# Shaping a nanobody against a Thoeris anti-defense 2-like protein

Our target is a Thoeris anti-defense 2-like domain-containing protein from Lactobacillaceae, or possibly one domain of it. The site spans helices, strands and loops, mixing hydrophobic patches with lysines and glutamines.

Here is the target: MNFGKAIEALKQGYKVARKGWNGKNQYIQYIPSKILNKQLKHDEKYTFSDVLAIKTSNDVIQVGWLATQTDMLAQDWEILPAMAIN

And here is our starting nanobody: DVQLVESGGGLVQPGGSLRLSCAYSGSTDDINRVDWYRQAPGKERELVAGILFADDGAADSTNYADSVKGRFTISRDSAKNTVYLQMNSLKPEDTAVYYCNAEVYDGLLLRDYWGQGTQVTVSS

The predicted pose of the binder on its target:
Amino acid sequence: MNFGKAIEALKQGYKVARKGWNGKNQYIQYIPSKILNKQLKHDEKYTFSDVLAIKTSNDVIQVGWLATQTDMLAQDWEILPAMAIN
Amino acid sequence: DVQLVESGGGLVQPGGSLRLSCAYSGSTDDINRVDWYRQAPGKERELVAGILFADDGAADSTNYADSVKGRFTISRDSAKNTVYLQMNSLKPEDTAVYYCNAEVYDGLLLRDYWGQGTQVTVSS
């Protein structure tokens, strides 16, 4: 699917990844403001907004994912299925 | 932890209808979304429909696989802690075990919880 459909899937709460990442265990996630404000200690004067984050192949969560022009023009976006638990 | 129990499966003729239920319990306040998946024999598990849980006073957002769009409807009754899948105009290709999945926040990460599945068989 294209980037526009990937963004709609993210707003629906799904994780998305590109096929070209070849199973790197890397994905994009939407994090709502209520989750950030609940989980992060902060000055009550300020609140966090909704964000996108990338879970990298090195198991780093980077809050504030920066889409490249290549990512925005890609057509190999896919929704990641929920993981099966035996 | 979140527990899920599916019900409402069965045998139905083509063109018939069924309503599946997914009752969820436990630590339910952090549920982000509930999805229905299905798996036919020898096939990979596929996403069928999903519902994104909205805050009080807002409408939940729903989505469907193209193969079921216009025939299936996902809904939630938060008072009963239950998500429904209304399946109309059923076809033999809808035959599968249907699984309920909840994605739940654990910190900033999402964790998946699964039910045991309910069999839907569409056969004349």
């Amino acid at each position: 699917m294209n980037f526009g459909k990937a963004i709609e899937a993210l707003k629906q709460g799904y994780k998305v990844a590109r096929k070209g990442w070849n199973g790197k265990n890397q994905y994009i996630q939407y994090i709502p403001s209520k989750i950030l404000n609940k989980q992060l200690k902060h000055d009550e004067k300020y609140t966090f907004s909704d964000v996108l984050a990338i879970k990298t192949s090195n198991d780093v969560i980077q809050v504030g994912w920066l889409a490249t022009q290549t990512d925005m023009l890609a057509q190999d976006w896919e929704i990641l299925p929920a993981m099966a638990i035996n | 932890d979140v527990q899920l129990v599916e019900s409402g499966g069965g045998l139905v003729q083509p063109g018939g209808s069924l309503r599946l239920s997914c009752a969820y319990s436990g630590s339910t306040d952090d549920i982000n979304r509930v999805d229905w998946y299905r798996q036919a024999p020898g096939k990979e598990r596929e996403l069928v429909a999903g519902i994104l849980f909205a805050d009080d006073g807002a409408a939940d957002s729903t989505n469907y696989a193209d193969s079921v769009k216009g025939r299936f409807t996902i809904s939630r009754d938060s008072a009963k802690n239950t998500v429904y899948l209304q399946m109309n105009s059923l076809k033999p290709e809808d035959t599968a075990v249907y699984y309920c999945n909840a994605e739940v926040y654990d910190g900033l990460l999402l964790r998946d919880y699964w039910g045991q599945g309910t069999q839907v068989t569409v056969s004349s």

Numbering runs sequentially along each chain, without an antibody scheme. Every structure and outcome here is computed rather than measured.

At the start, the binder's Arg33, Asp35 and Asn63 hydrogen-bond to target Tyr14, while CDR3 reaches across target Gln29, Ile31 and Ile35. A script chooses the mutations, always in the binder, and each candidate is built from and compared with the best design so far.

## 1. Positions 35 and 105

We begin with aspartate 35 to phenylalanine and tyrosine 105 to tryptophan. The candidate ranks worse, so we keep the start. In CDR3, Trp105 adds contact with target Ile31. In CDR1, Phe35 still touches target Tyr14 but cannot make aspartate's hydrogen bond, a loss that may outweigh the extra surface.

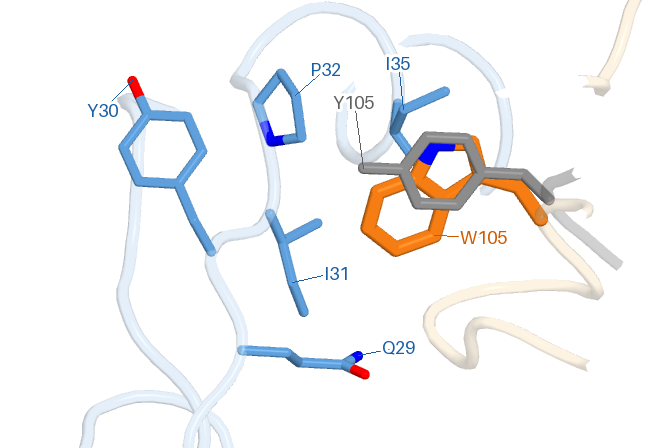
Tyrosine 105 to tryptophan near target Ile31, Pro32 and Ile35, with the old side chain gray, the new orange and the target's residues blue. Only one of the repeated predictions is pictured each time, with dashes for its possible hydrogen bonds; the description keeps to bonds found in a majority of the models.

## 2. Position 111

With arginine 111 to glutamine, the modelled interface improves, and we carry the mutation forward. Neither side chain holds a steady target contact, so the effect is probably indirect. Its CDR3 neighbors do change: Leu110 gains a backbone hydrogen bond to target Gln29, and Asp112 trades its bond to target Met83 for a salt bridge with target Lys15.

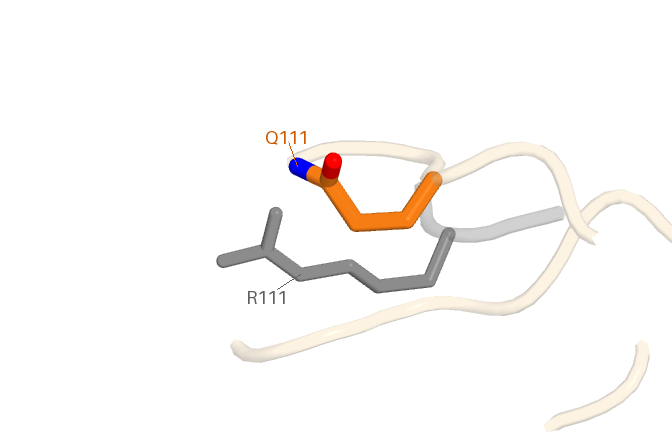
Arginine 111 to glutamine, with no target residue close enough to draw.

## 3. Position 52

Next comes leucine 52 to arginine, in CDR2. It is predicted to be tolerated, without gain, so leucine stays. Both residues rest against target Gln12. Arginine adds a hydrogen bond to the backbone of target Lys11, which perhaps only replaces a bond to water.

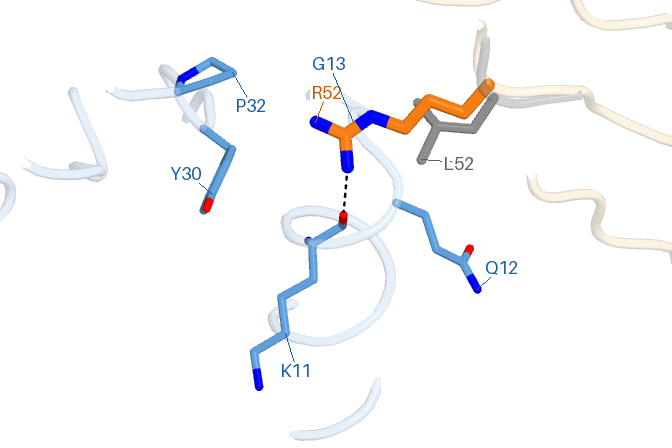
Leucine 52 to arginine beside target Lys11 and Gln12.

## 4. Positions 52 and 103

Now pair leucine 52 to arginine with glutamate 103 to leucine. This is a better predicted binder and becomes the best design so far. Arg52 repeats the contacts that made no difference alone, which points to position 103 in CDR3. Glutamate only grazes the target there, whereas leucine settles against target Tyr14. A nonpolar side chain plausibly suits that ring better than a poorly paired charge.

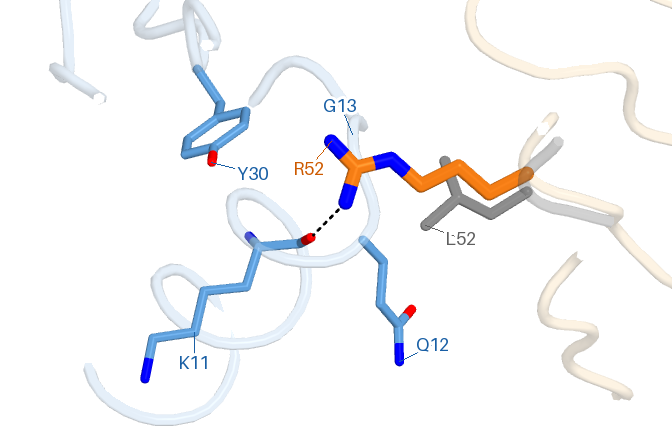
Leucine 52 to arginine near target Lys11, Gln12 and Gly13.

## 5. Positions 108 and 109

We change leucine 108 to serine and leucine 109 to glutamate. The modelled interface deteriorates, and neither CDR3 mutation is kept. Ser108 preserves the backbone bond to target Gln29 but gives up target Ile31, Leu36 and Gln39. Glu109 hydrogen-bonds to target Tyr27 yet loses target Lys55, despite its opposite charge. Lost hydrophobic coverage is the likely cost.

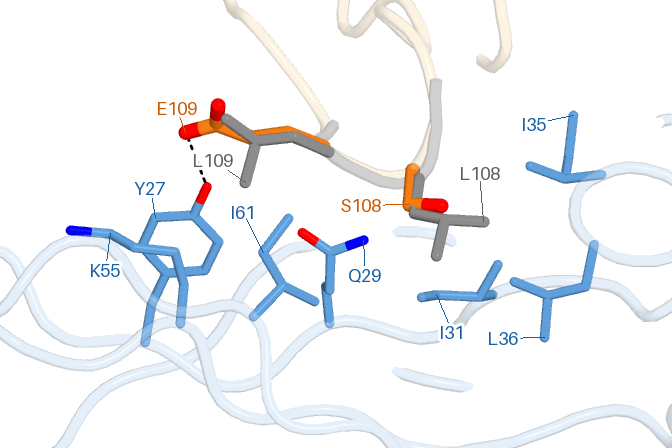
Leucine 108 to serine and leucine 109 to glutamate among target Tyr27, Gln29, Ile31, Leu36 and Ile61.

## 6. Positions 50 and 103

Glycine 50 to isoleucine, together with leucine 103 to isoleucine, ranks far worse and is dropped. The pose shifts, and target Tyr14 loses both its contact with position 103 and its hydrogen bond from binder Arg33. Ile50, in CDR2, gains nothing. Either bulk at 50 or branching near the backbone at 103 could be responsible.

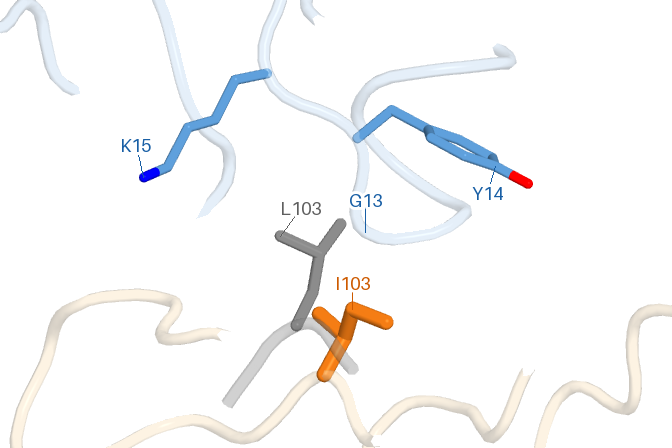
Leucine 103 to isoleucine beside target Gly13, Tyr14 and Lys15.

## 7. Position 55

What about aspartate 55 to glutamate? It ranks about the same, and aspartate remains. Both acids lie against target Lys34 and form a salt bridge, so the flexible lysine apparently accommodates either length in CDR2.

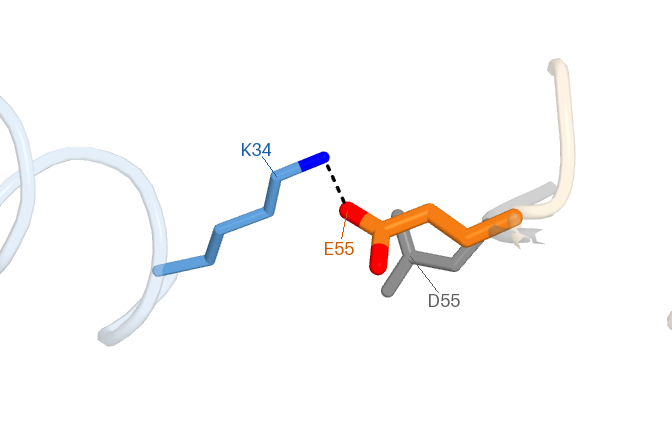
Aspartate 55 to glutamate beside target Lys34.

## 8. Positions 32 and 33

In CDR1, we try asparagine 32 to glutamine and arginine 33 to tyrosine. The pair is predicted to be severely damaging, and we leave it behind. Gln32 bonds to target Lys34 instead of the backbone of target Gly13. Tyr33 lacks arginine's hydrogen bonds to target Gln12 and Tyr14, and binder Leu103 also leaves that tyrosine. This polar network seems hard to replace, though we cannot separate the mutations.

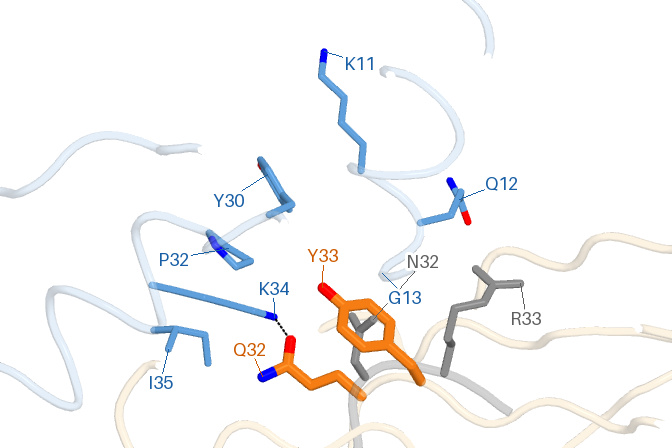
Asparagine 32 to glutamine and arginine 33 to tyrosine near target Gln12, Gly13 and Lys34.

## 9. Position 52

Arginine 52 to histidine leaves the ranking essentially unchanged, so arginine stays. Histidine still touches target Gln12 and bonds to its backbone instead of that of target Lys11. The position appears permissive.

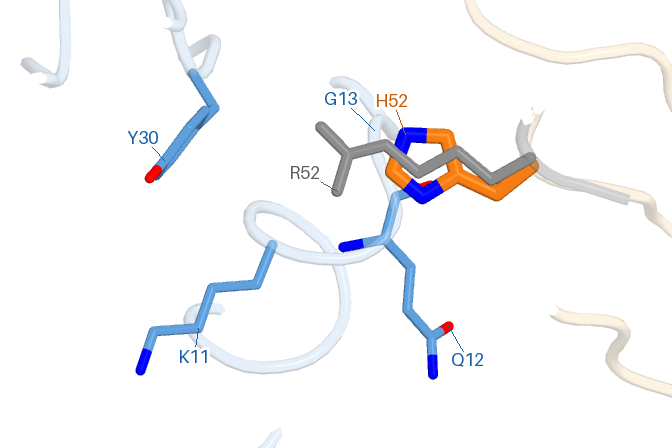
Arginine 52 to histidine beside target Lys11 and Gln12.

## 10. Positions 52 and 111

Here we revert arginine 52 to leucine and glutamine 111 to arginine. The pair is predicted to be tolerated but is not adopted. The bond to target Lys11 disappears, and Arg111 merely brushes target Lys15. Notice that this candidate differs from the start only by Leu103. That supports the leucine's value and suggests Gln111 matters less once it is present.

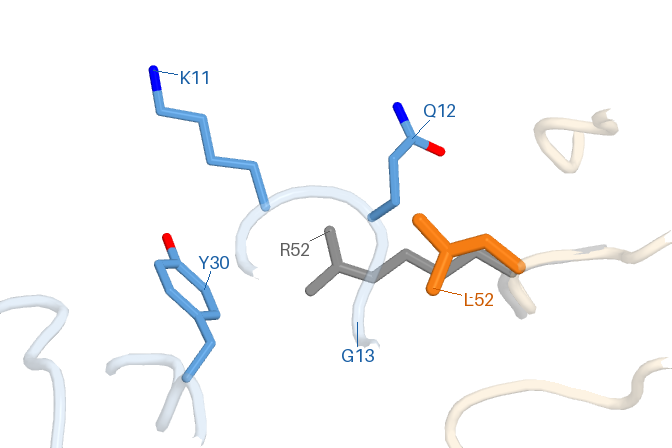
Arginine 52 to leucine beside target Lys11 and Gln12.

## 11. Positions 103 and 105

Leucine 103 to valine with tyrosine 105 to phenylalanine gives a poorer predicted binder, which we set aside. Valine, like isoleucine earlier, misses target Tyr14. Phe105 stays against target Pro32 and Ile35 but has no hydroxyl to bond with the backbone of target Tyr30. Either loss may count.

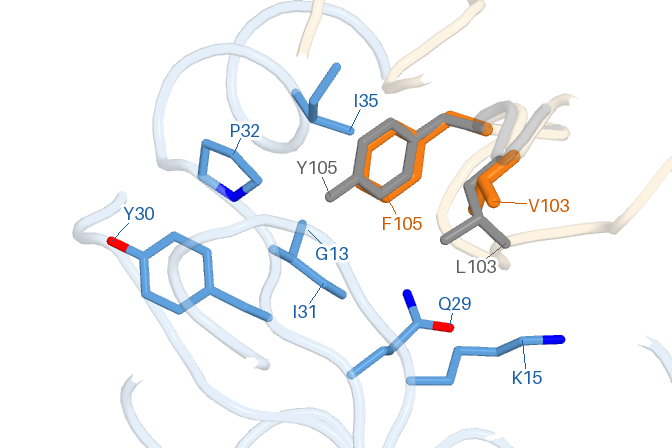
Leucine 103 to valine and tyrosine 105 to phenylalanine near target Gly13, Tyr30, Pro32 and Ile35.

## 12. Positions 50 and 110

Take glycine 50 to isoleucine and leucine 110 to phenylalanine. This candidate is expected to be a much weaker binder and is discarded. It cannot be placed reliably on the target, so new contacts offer no explanation. Beforehand, Leu110 lies against target Lys15 and Gln29, bonding to both through its backbone. Both Ile50 candidates fare very poorly, hinting at limited room, but neither isolates that mutation.

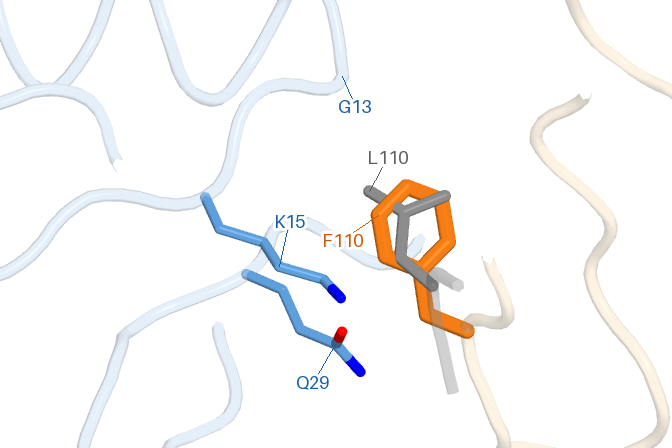
Leucine 110 to phenylalanine with target Gly13, Lys15 and Gln29.

## 13. Positions 52 and 101

We combine arginine 52 to leucine with asparagine 101 to phenylalanine. The pair is predicted to be advantageous and gives us a new best design so far. In CDR3, Asn101 hardly reaches target Pro81, while phenylalanine sits against it, and aromatic rings often pair well with proline. Leu52 retains contact with target Gln12. Since leucine and arginine ranked alike earlier, Phe101 is the likelier contributor, although it is not tested alone.

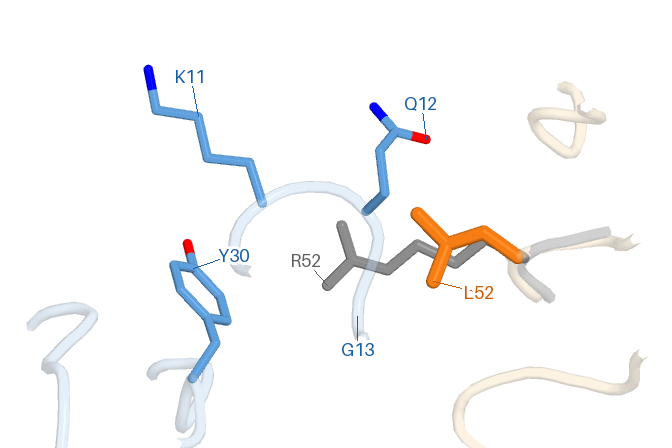
Arginine 52 to leucine near target Lys11, Gln12 and Gly13.

## 14. Positions 52 and 112

With leucine 52 to asparagine and aspartate 112 to tryptophan, the modelled interface deteriorates sharply, and we keep neither. Trp112 touches target Lys15, Leu80 and Pro81 but sacrifices the salt bridge. Asn52 largely loses target Gln12, and binder Asn63 no longer bonds to target Tyr14. Added bulk apparently cannot repay these losses.

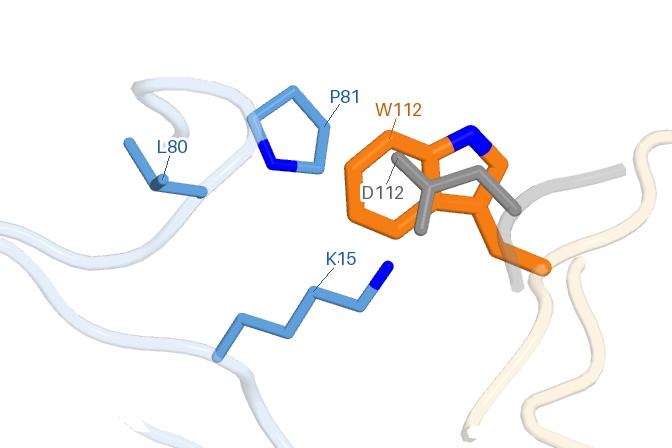
Aspartate 112 to tryptophan beside target Lys15, Leu80 and Pro81.

## 15. Position 107

Glycine 107 to tryptophan, in CDR3, ranks about level, so glycine stays. Where glycine offers little contact, the ring reaches target Gln39, Leu40 and Ile61. But binder Leu108 lets go of target Ile31 and Leu36, so gains and losses may cancel.

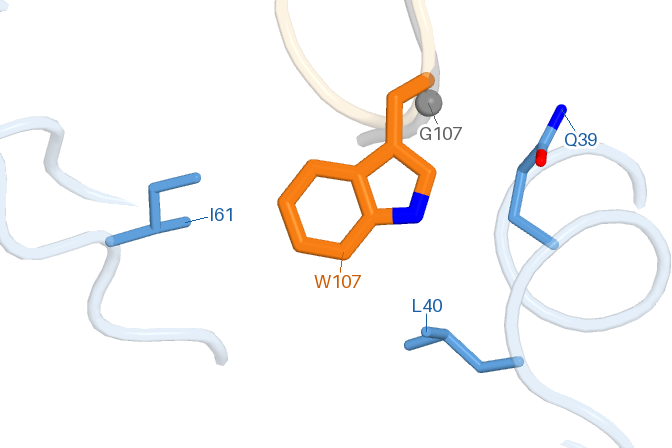
Glycine 107 to tryptophan near target Gln39, Leu40 and Ile61.

## 16. Positions 108 and 110

Now we change leucine 108 to valine and leucine 110 to isoleucine. The result is a far poorer predicted binder and is not retained. Val108 loses target Ile31, Leu36 and Gln39. Ile110 still touches target Lys15 and Gln29, but its backbone hydrogen bonds vanish. Both replacements branch close to the backbone, which may distort the loop's fit.

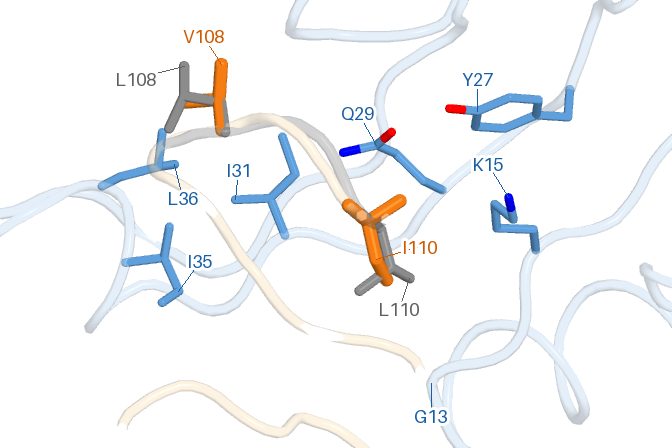
Leucine 108 to valine and leucine 110 to isoleucine among target Lys15, Gln29, Ile31 and Leu36.

## What this target wants

The best design overall is candidate 13: DVQLVESGGGLVQPGGSLRLSCAYSGSTDDINRVDWYRQAPGKERELVAGILFADDGAADSTNYADSVKGRFTISRDSAKNTVYLQMNSLKPEDTAVYYCFALVYDGLLLQDYWGQGTQVTVSS

It carries asparagine 101 to phenylalanine, glutamate 103 to leucine and arginine 111 to glutamine. It ranks far better than the start, with a confidently predicted interface.

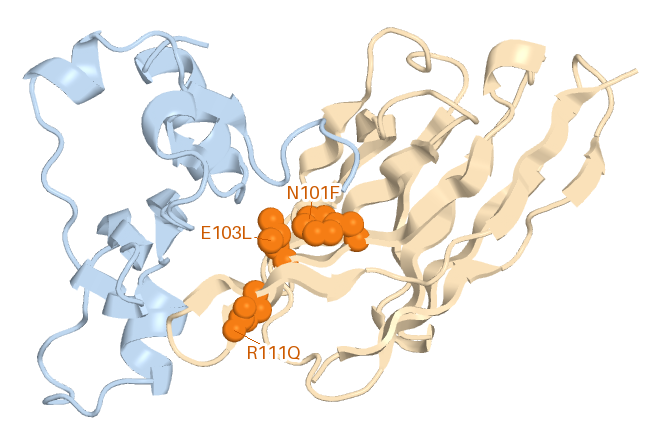
The whole final complex, with the target pale blue, the binder pale orange and side chains that differ from the start as orange spheres.

So what do the predictions favor? Around target Gln12 to Tyr14, they favor hydrogen bonds from binder Asn32, Arg33, Asp35 and Asn63, with leucine at 103 against the tyrosine. They favor an aromatic ring at binder 101 against target Pro81, and acids at binder 30, 55 and 112 facing target Lys38, Lys34 and Lys15. Along CDR3, they prefer Tyr105 and leucines at 108 to 110, combining hydrophobic contact with hydrogen bonds. Binder position 52 accepts leucine, arginine or histidine.

The warnings come from paired mutations, so individual blame remains uncertain. Still, the predictions favor keeping binder position 50 small, avoiding valine or isoleucine where they were tried in place of CDR3 leucines, and preserving the polar contacts at 33, 35 and 112 rather than trading them for aromatic bulk.